Engineer: The target is shikimate kinase from Bacillaceae: MINMKPIALIGFMGSGKTSIGQLLGKKLAYPVIDLDEQIEKNTNMTIGAIFDTKGEEWFRNKEEEELNKWTGKNVIVSTGGGIISRKQSRIRLKQHFHTFWLHASFEEIMKRLVEEDGTRPLWQKSKEERKELYLKRESMYKQAAHYMISTDGRKKHEIAEEIIHLM

The starting minibinder is: MKKIRLRAVLVDAEGRVLKEEDVEALVLSSFESSLGLLFKGKRIYIFSDSAIVDERNNELGFAEVSGDEVRMNFLTESAIR

Modelled complex:
Amino acid sequence: MINMKPIALIGFMGSGKTSIGQLLGKKLAYPVIDLDEQIEKNTNMTIGAIFDTKGEEWFRNKEEEELNKWTGKNVIVSTGGGIISRKQSRIRLKQHFHTFWLHASFEEIMKRLVEEDGTRPLWQKSKEERKELYLKRESMYKQAAHYMISTDGRKKHEIAEEIIHLM
Amino acid sequence: MKKIRLRAVLVDAEGRVLKEEDVEALVLSSFESSLGLLFKGKRIYIFSDSAIVDERNNELGFAEVSGDEVRMNFLTESAIR
């Protein structure tokens, strides 16, 4: 068995992490690991219960622990959007995973979320604070990822094939 | 049980406010780095990086504090419905 680094998918909500992860799993015949589900399994707590009774810092510690368990395995790890908030998790993603940042522009994220919600607002220009928070998160994704994969206007199959070629 | 006042905002692509309202939320949990709220009957959490998430860790938007006001900027209408 060839020992490969696991694949990690990171990115903001609406970036396609879940659907791309599942498609990659089918194409590579790799298990797809949802990190949040693993945390629930190993703690016997729902994510909501963790937030209610333990708070963010405890959750981030479990996130780091769980991420580390998958190093050295042939799997695809789907992560929560906030995984990049902890520096140690960014370092581990960079050093021990083939980490792909699924990047959607802020405008594309808004489009996808509106389509799911059945309305059609498009963000245009005027709320710099919201954009600033988005841009701050982008800097952290850059620190964690080896590759940025633009998803704007692309089919999921094309995105998955690009990821496979970059492995 | 402690209540806080919030301003919930949704804007369209042209920057127009589609919906903006004052909402009282019940504080369900308070930790040094996170706040859990009952907001319009839903459990939401505000984290240290200002992210707003639901109980499944889906990102809903971003919070900001200006003076004594907490402004919650939601990315979809369903998040503030």

Analyst: All structures and outcomes here are computational predictions, not measurements.

Engineer: Should the binder substitutions Val11Ala and Glu55Asp go into affinity maturation?

Analyst: They are optional; predicted binding is about the same, so the baseline stays. Binder Val11 grazes target Trp123, while alanine makes a backbone hydrogen bond with target Leu122. Binder position 55 bonds to target Gly48 backbone to backbone with either residue, which may explain why a shorter side chain is tolerated.

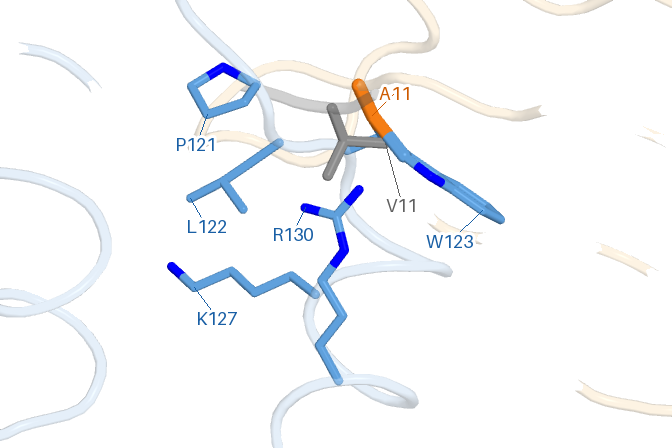
Val11Ala is shown with the old side chain gray, the new one orange, and target residues including Leu122 and Trp123 blue. These views use one predicted model apiece and draw its polar contacts as dashes; only those that persist from model to model count as bonds in the text.

Engineer: How does Ser29Glu stack up against the baseline?

Analyst: Far behind in predicted binding. Ser29, on the binder's second strand, rests against target Asp52. The variant has no reliable pose, but a longer, negative side chain would plausibly repel that aspartate.

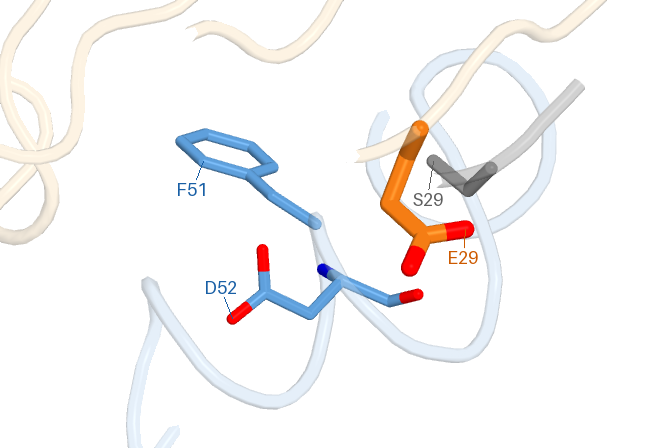
Ser29Glu is shown with target Phe51 and Asp52.

Engineer: Is binding worse or better with Ser33Asn plus Leu75His?

Analyst: Much worse, as modelled, with no convincing placement on the target. Binder Ser33 only brushes target Glu56 and Glu57, whereas binder Leu75 sits against target Phe12, Phe106 and Met110. Polar histidine probably suits that greasy patch poorly, though either loop substitution could contribute.

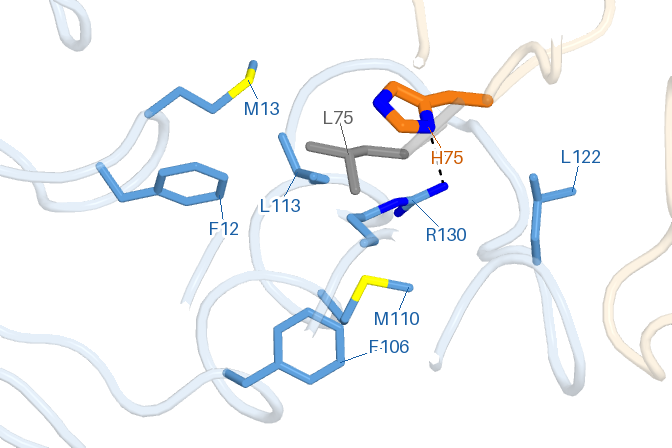
Leu75His is shown with target residues including Phe12, Phe106 and Met110.

Engineer: Which binds more tightly, the baseline or a variant with Val53Leu and Glu59Phe?

Analyst: The baseline is predicted to. Binder position 53, on the fifth strand, touches target Phe51 either way. Phenylalanine at loop position 59 still meets target Phe12 and Met13 but gives up the salt bridge to target Arg137. That may be the cost, although the substitutions aren't separated. A new contact between binder Glu14 and target Lys127 doesn't compensate.

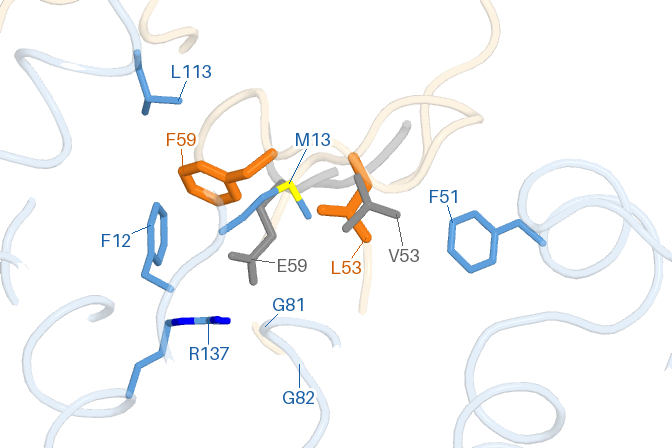
Glu59Phe and Val53Leu are shown with target residues including Phe12, Met13, Phe51 and Arg137.

Engineer: True or false: Phe47Met weakens binding.

Analyst: True; predicted binding falls sharply. Phe47, on the binder's fourth strand, lies against target Phe51 and Glu56. Flexible methionine may replace that ring poorly in this sequence, but there is no dependable pose to confirm it.

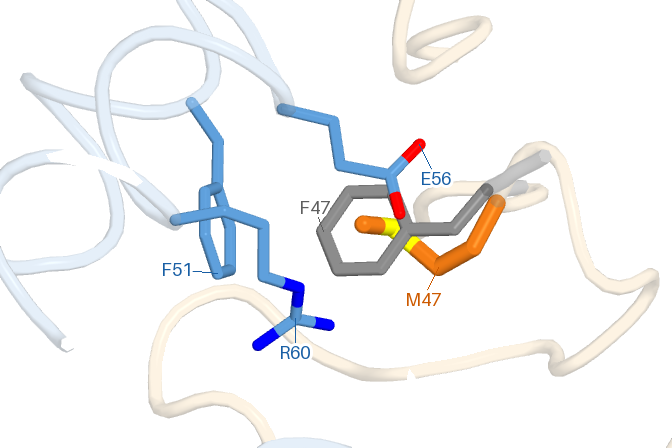
Phe47Met is laid onto the earlier design's pose beside target Phe51, Glu56 and Arg60.

Engineer: What do Arg43Ile and Ala63Gly together do to affinity?

Analyst: They greatly reduce predicted affinity and leave the pose uncertain. Isoleucine cannot reproduce binder Arg43's salt bridge to target Asp52. Binder Ala63 has no consistent target contact, but glycine could loosen its strand, so both may matter.

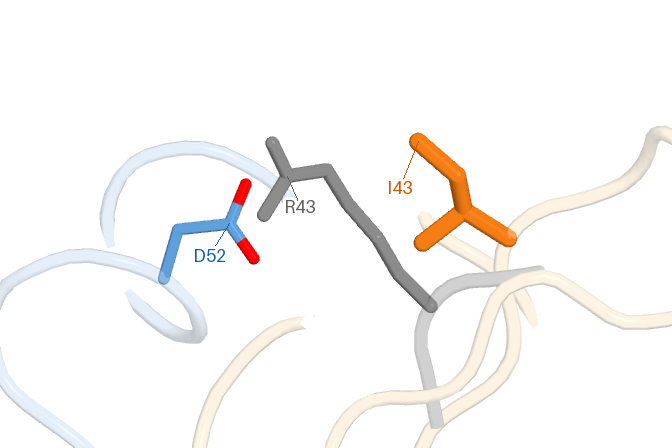
Arg43Ile is shown with target Asp52.

Engineer: Should Ala13Gly and Leu75Ser be carried forward?

Analyst: No; they are predicted to undermine binding severely, and no clear pose emerges. Binder Ala13 touches target Trp123, and glycine removes its methyl group. Small, polar serine seems a poor replacement for binder Leu75 at the hydrophobic patch, though again that change isn't isolated.

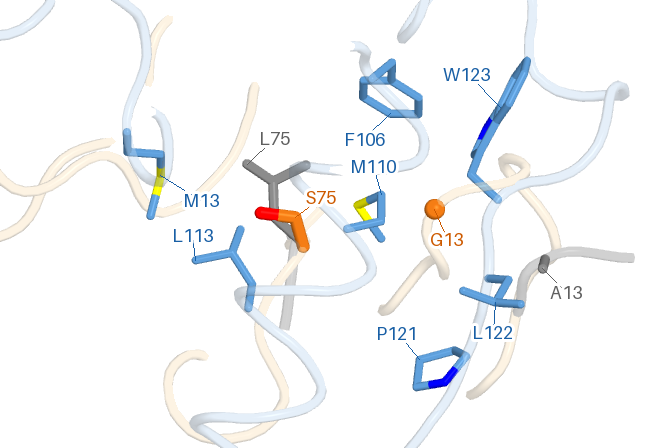
Leu75Ser and Ala13Gly are laid onto the earlier design's pose, with target residues including Phe106, Met110 and Trp123.

Engineer: Where does Phe47Pro stand against the baseline?

Analyst: Far behind in modelled binding, with no trustworthy pose. Proline removes the ring that meets target Phe51 and Glu56, and its constrained backbone may distort the binder's strand. The starting design remains the baseline.

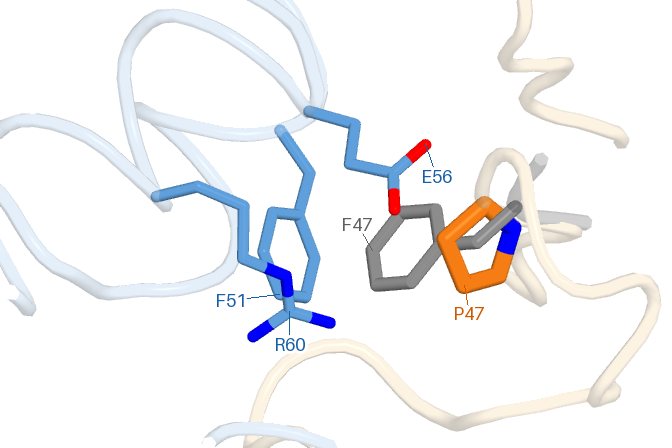
Phe47Pro is laid onto the earlier design's pose beside target Phe51, Glu56 and Arg60.

Engineer: Is binding worse or better with Glu32Pro plus Phe47Met?

Analyst: Better, by prediction, and this becomes the baseline. Binder Met47 touches target Phe51 and Glu56, as phenylalanine does. Since Phe47Met alone fares badly, Glu32Pro makes the difference in this pairing, yet neither residue at position 32 steadily contacts the target. Proline may stiffen the binder's loop in a useful shape.

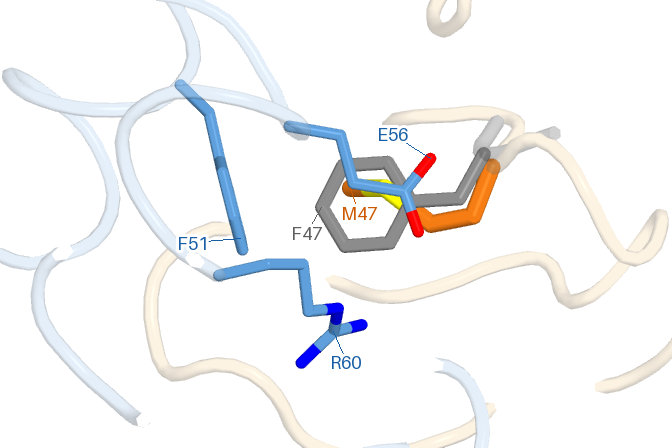
Phe47Met is shown with target Phe51, Glu56 and Arg60.

Engineer: Compare this baseline with its Ser29Glu variant: which binds more tightly?

Analyst: The baseline, by a wide predicted margin. Binder Ser29 still adjoins target Asp52, and glutamate again leaves the binder without a credible placement. Charge repulsion would fit the result in both backgrounds.

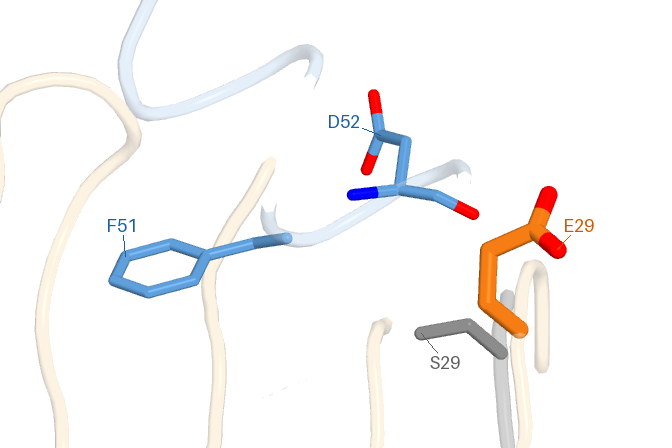
Ser29Glu is shown beside target Phe51 and Asp52.

Engineer: True or false: Ala13His makes a weaker binder.

Analyst: True, it is predicted to be weaker. In this baseline, binder Ala13 touches target Met110, while histidine finds no lasting partner. Binder Leu75 also loses target Met110, and binder Glu59 loses its hydrogen bond to target Met13's backbone. New contacts, from binder Tyr45 to target Gly48 and binder Leu75 to target Met13, don't make up for it. The bulkier loop residue may unsettle the fit.

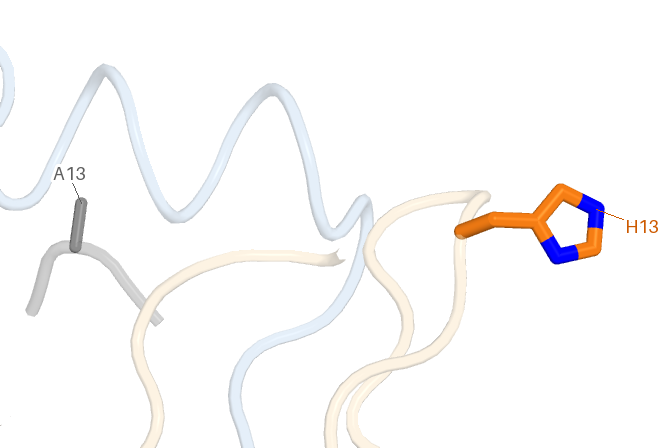
Ala13His is shown with the old binder laid onto the new pose and no target residue close enough to draw.

Engineer: What does Thr76Asn do to affinity?

Analyst: It lowers expected affinity. Binder Thr76, in a loop, contacts target Leu113 and Asp117; asparagine keeps only Asp117. Threonine's methyl group probably suits the leucine better than a polar amide does.

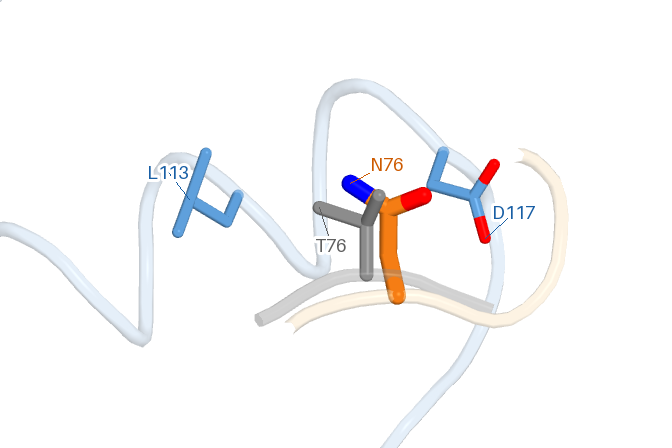
Thr76Asn is shown with target Leu113 and Asp117.

Engineer: Should Leu38Arg go into affinity maturation?

Analyst: Yes; it boosts predicted binding greatly and joins the baseline. Neither residue at this third-strand position holds a target contact, but the pose shifts. Binder Met1 now meets target Asp52 and Thr53, and binder Leu26 meets that aspartate too. Binder Ser29 and Phe31 leave target Asp52, and Phe31 also leaves target Thr53. The contacts don't explain why arginine prompts this.

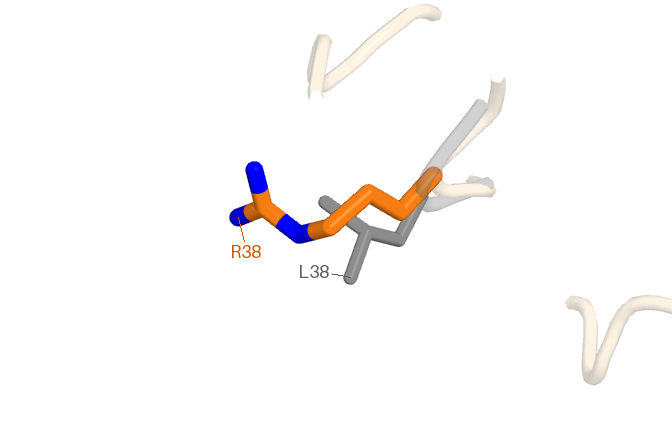
Leu38Arg is shown with no target residue close enough to draw.

Engineer: How does Glu77Gln stack up against that baseline?

Analyst: Behind it in predicted binding. Binder Glu77, in a loop, forms a salt bridge and a backbone hydrogen bond with target Arg120 and touches target Leu122. Neutral glutamine keeps none of these. Binder Leu75 also loses target Phe106 and Met110, plus its backbone bond to target Leu122, suggesting that the charge anchors the whole loop.

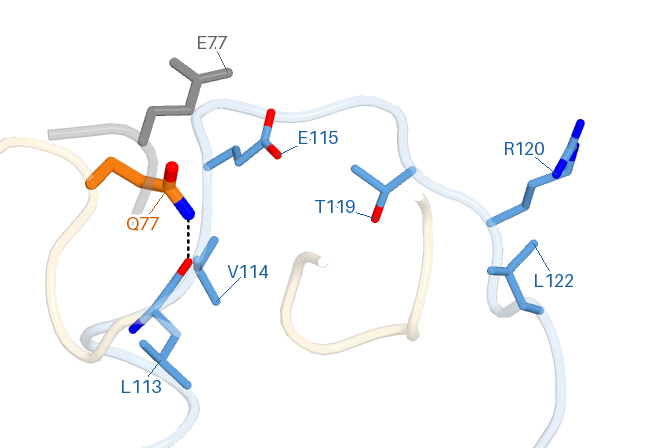
Glu77Gln is shown with target residues including Arg120 and Leu122.

Engineer: Is binding worse or better with Glu59Trp and Thr76Ser?

Analyst: Worse, as computed, so neither is kept. Tryptophan lies against target Phe12 and Met13 but forfeits glutamate's salt bridge to target Arg137 and hydrogen bond to Met13's backbone. Serine trades packing against target Leu113 and Thr119 for a hydrogen bond to target Asp117. Binder Val53, Phe62 and Leu75 also lose target Phe51, Arg137 and Met13, respectively. Either substitution could be responsible.

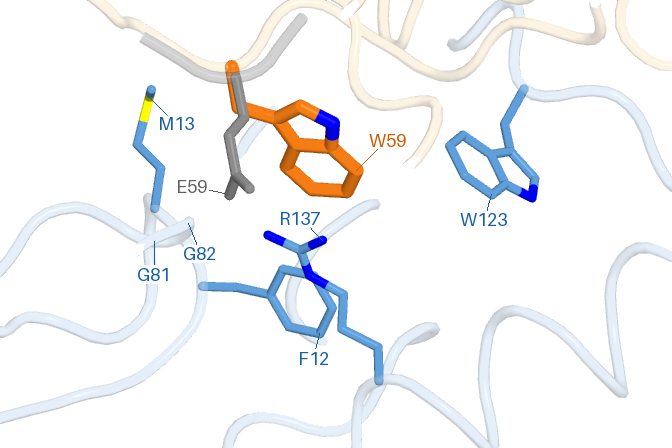
Glu59Trp is shown with target residues including Phe12, Met13 and Arg137.

Engineer: Which design is best overall?

Analyst: The one carrying Glu32Pro, Leu38Arg and Phe47Met. Its interface is confidently modelled, and its predicted binding is far better than the starting design's. Its sequence is: MKKIRLRAVLVDAEGRVLKEEDVEALVLSSFPSSLGLRFKGKRIYIMSDSAIVDERNNELGFAEVSGDEVRMNFLTESAIR

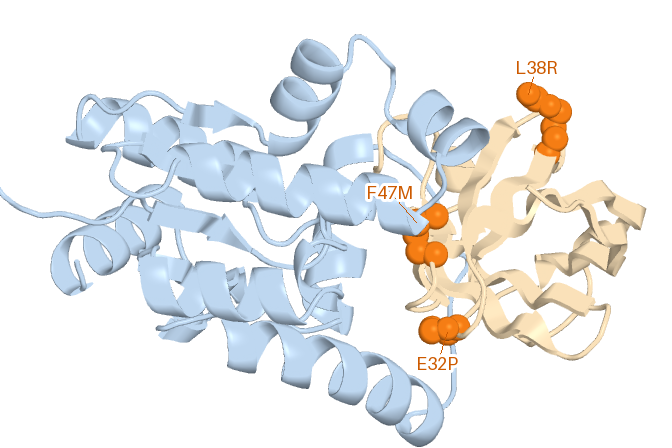
The final complex is shown with the target pale blue, the binder pale orange, and side chains that differ from the start as orange spheres.

Engineer: What does this target want from a binder?

Analyst: The predictions favor hydrophobic packing flanked by complementary charges. Binder Leu75 sits among target Phe12, Met13, Phe106, Met110, Leu113 and Trp123, with binder Thr76 alongside. Binder Leu28, Tyr45, Met47 and Val53 gather around target Phe51. Acidic binder residues at 59 and 77 pair with target Arg137 and Arg120, and basic binder Arg43 pairs with target Asp52; of these, only Glu77 has support from a lone substitution.

Away from direct contact, the predictions favor binder Arg38, and Pro32 when Met47 is present. They disfavor glutamate at binder position 29 while it faces target Asp52, histidine at 13, proline at 47, asparagine at 76 and glutamine at 77. Less certainly, because the evidence comes from paired substitutions, they also disfavor polar residues at 75 and aromatic rings at 59.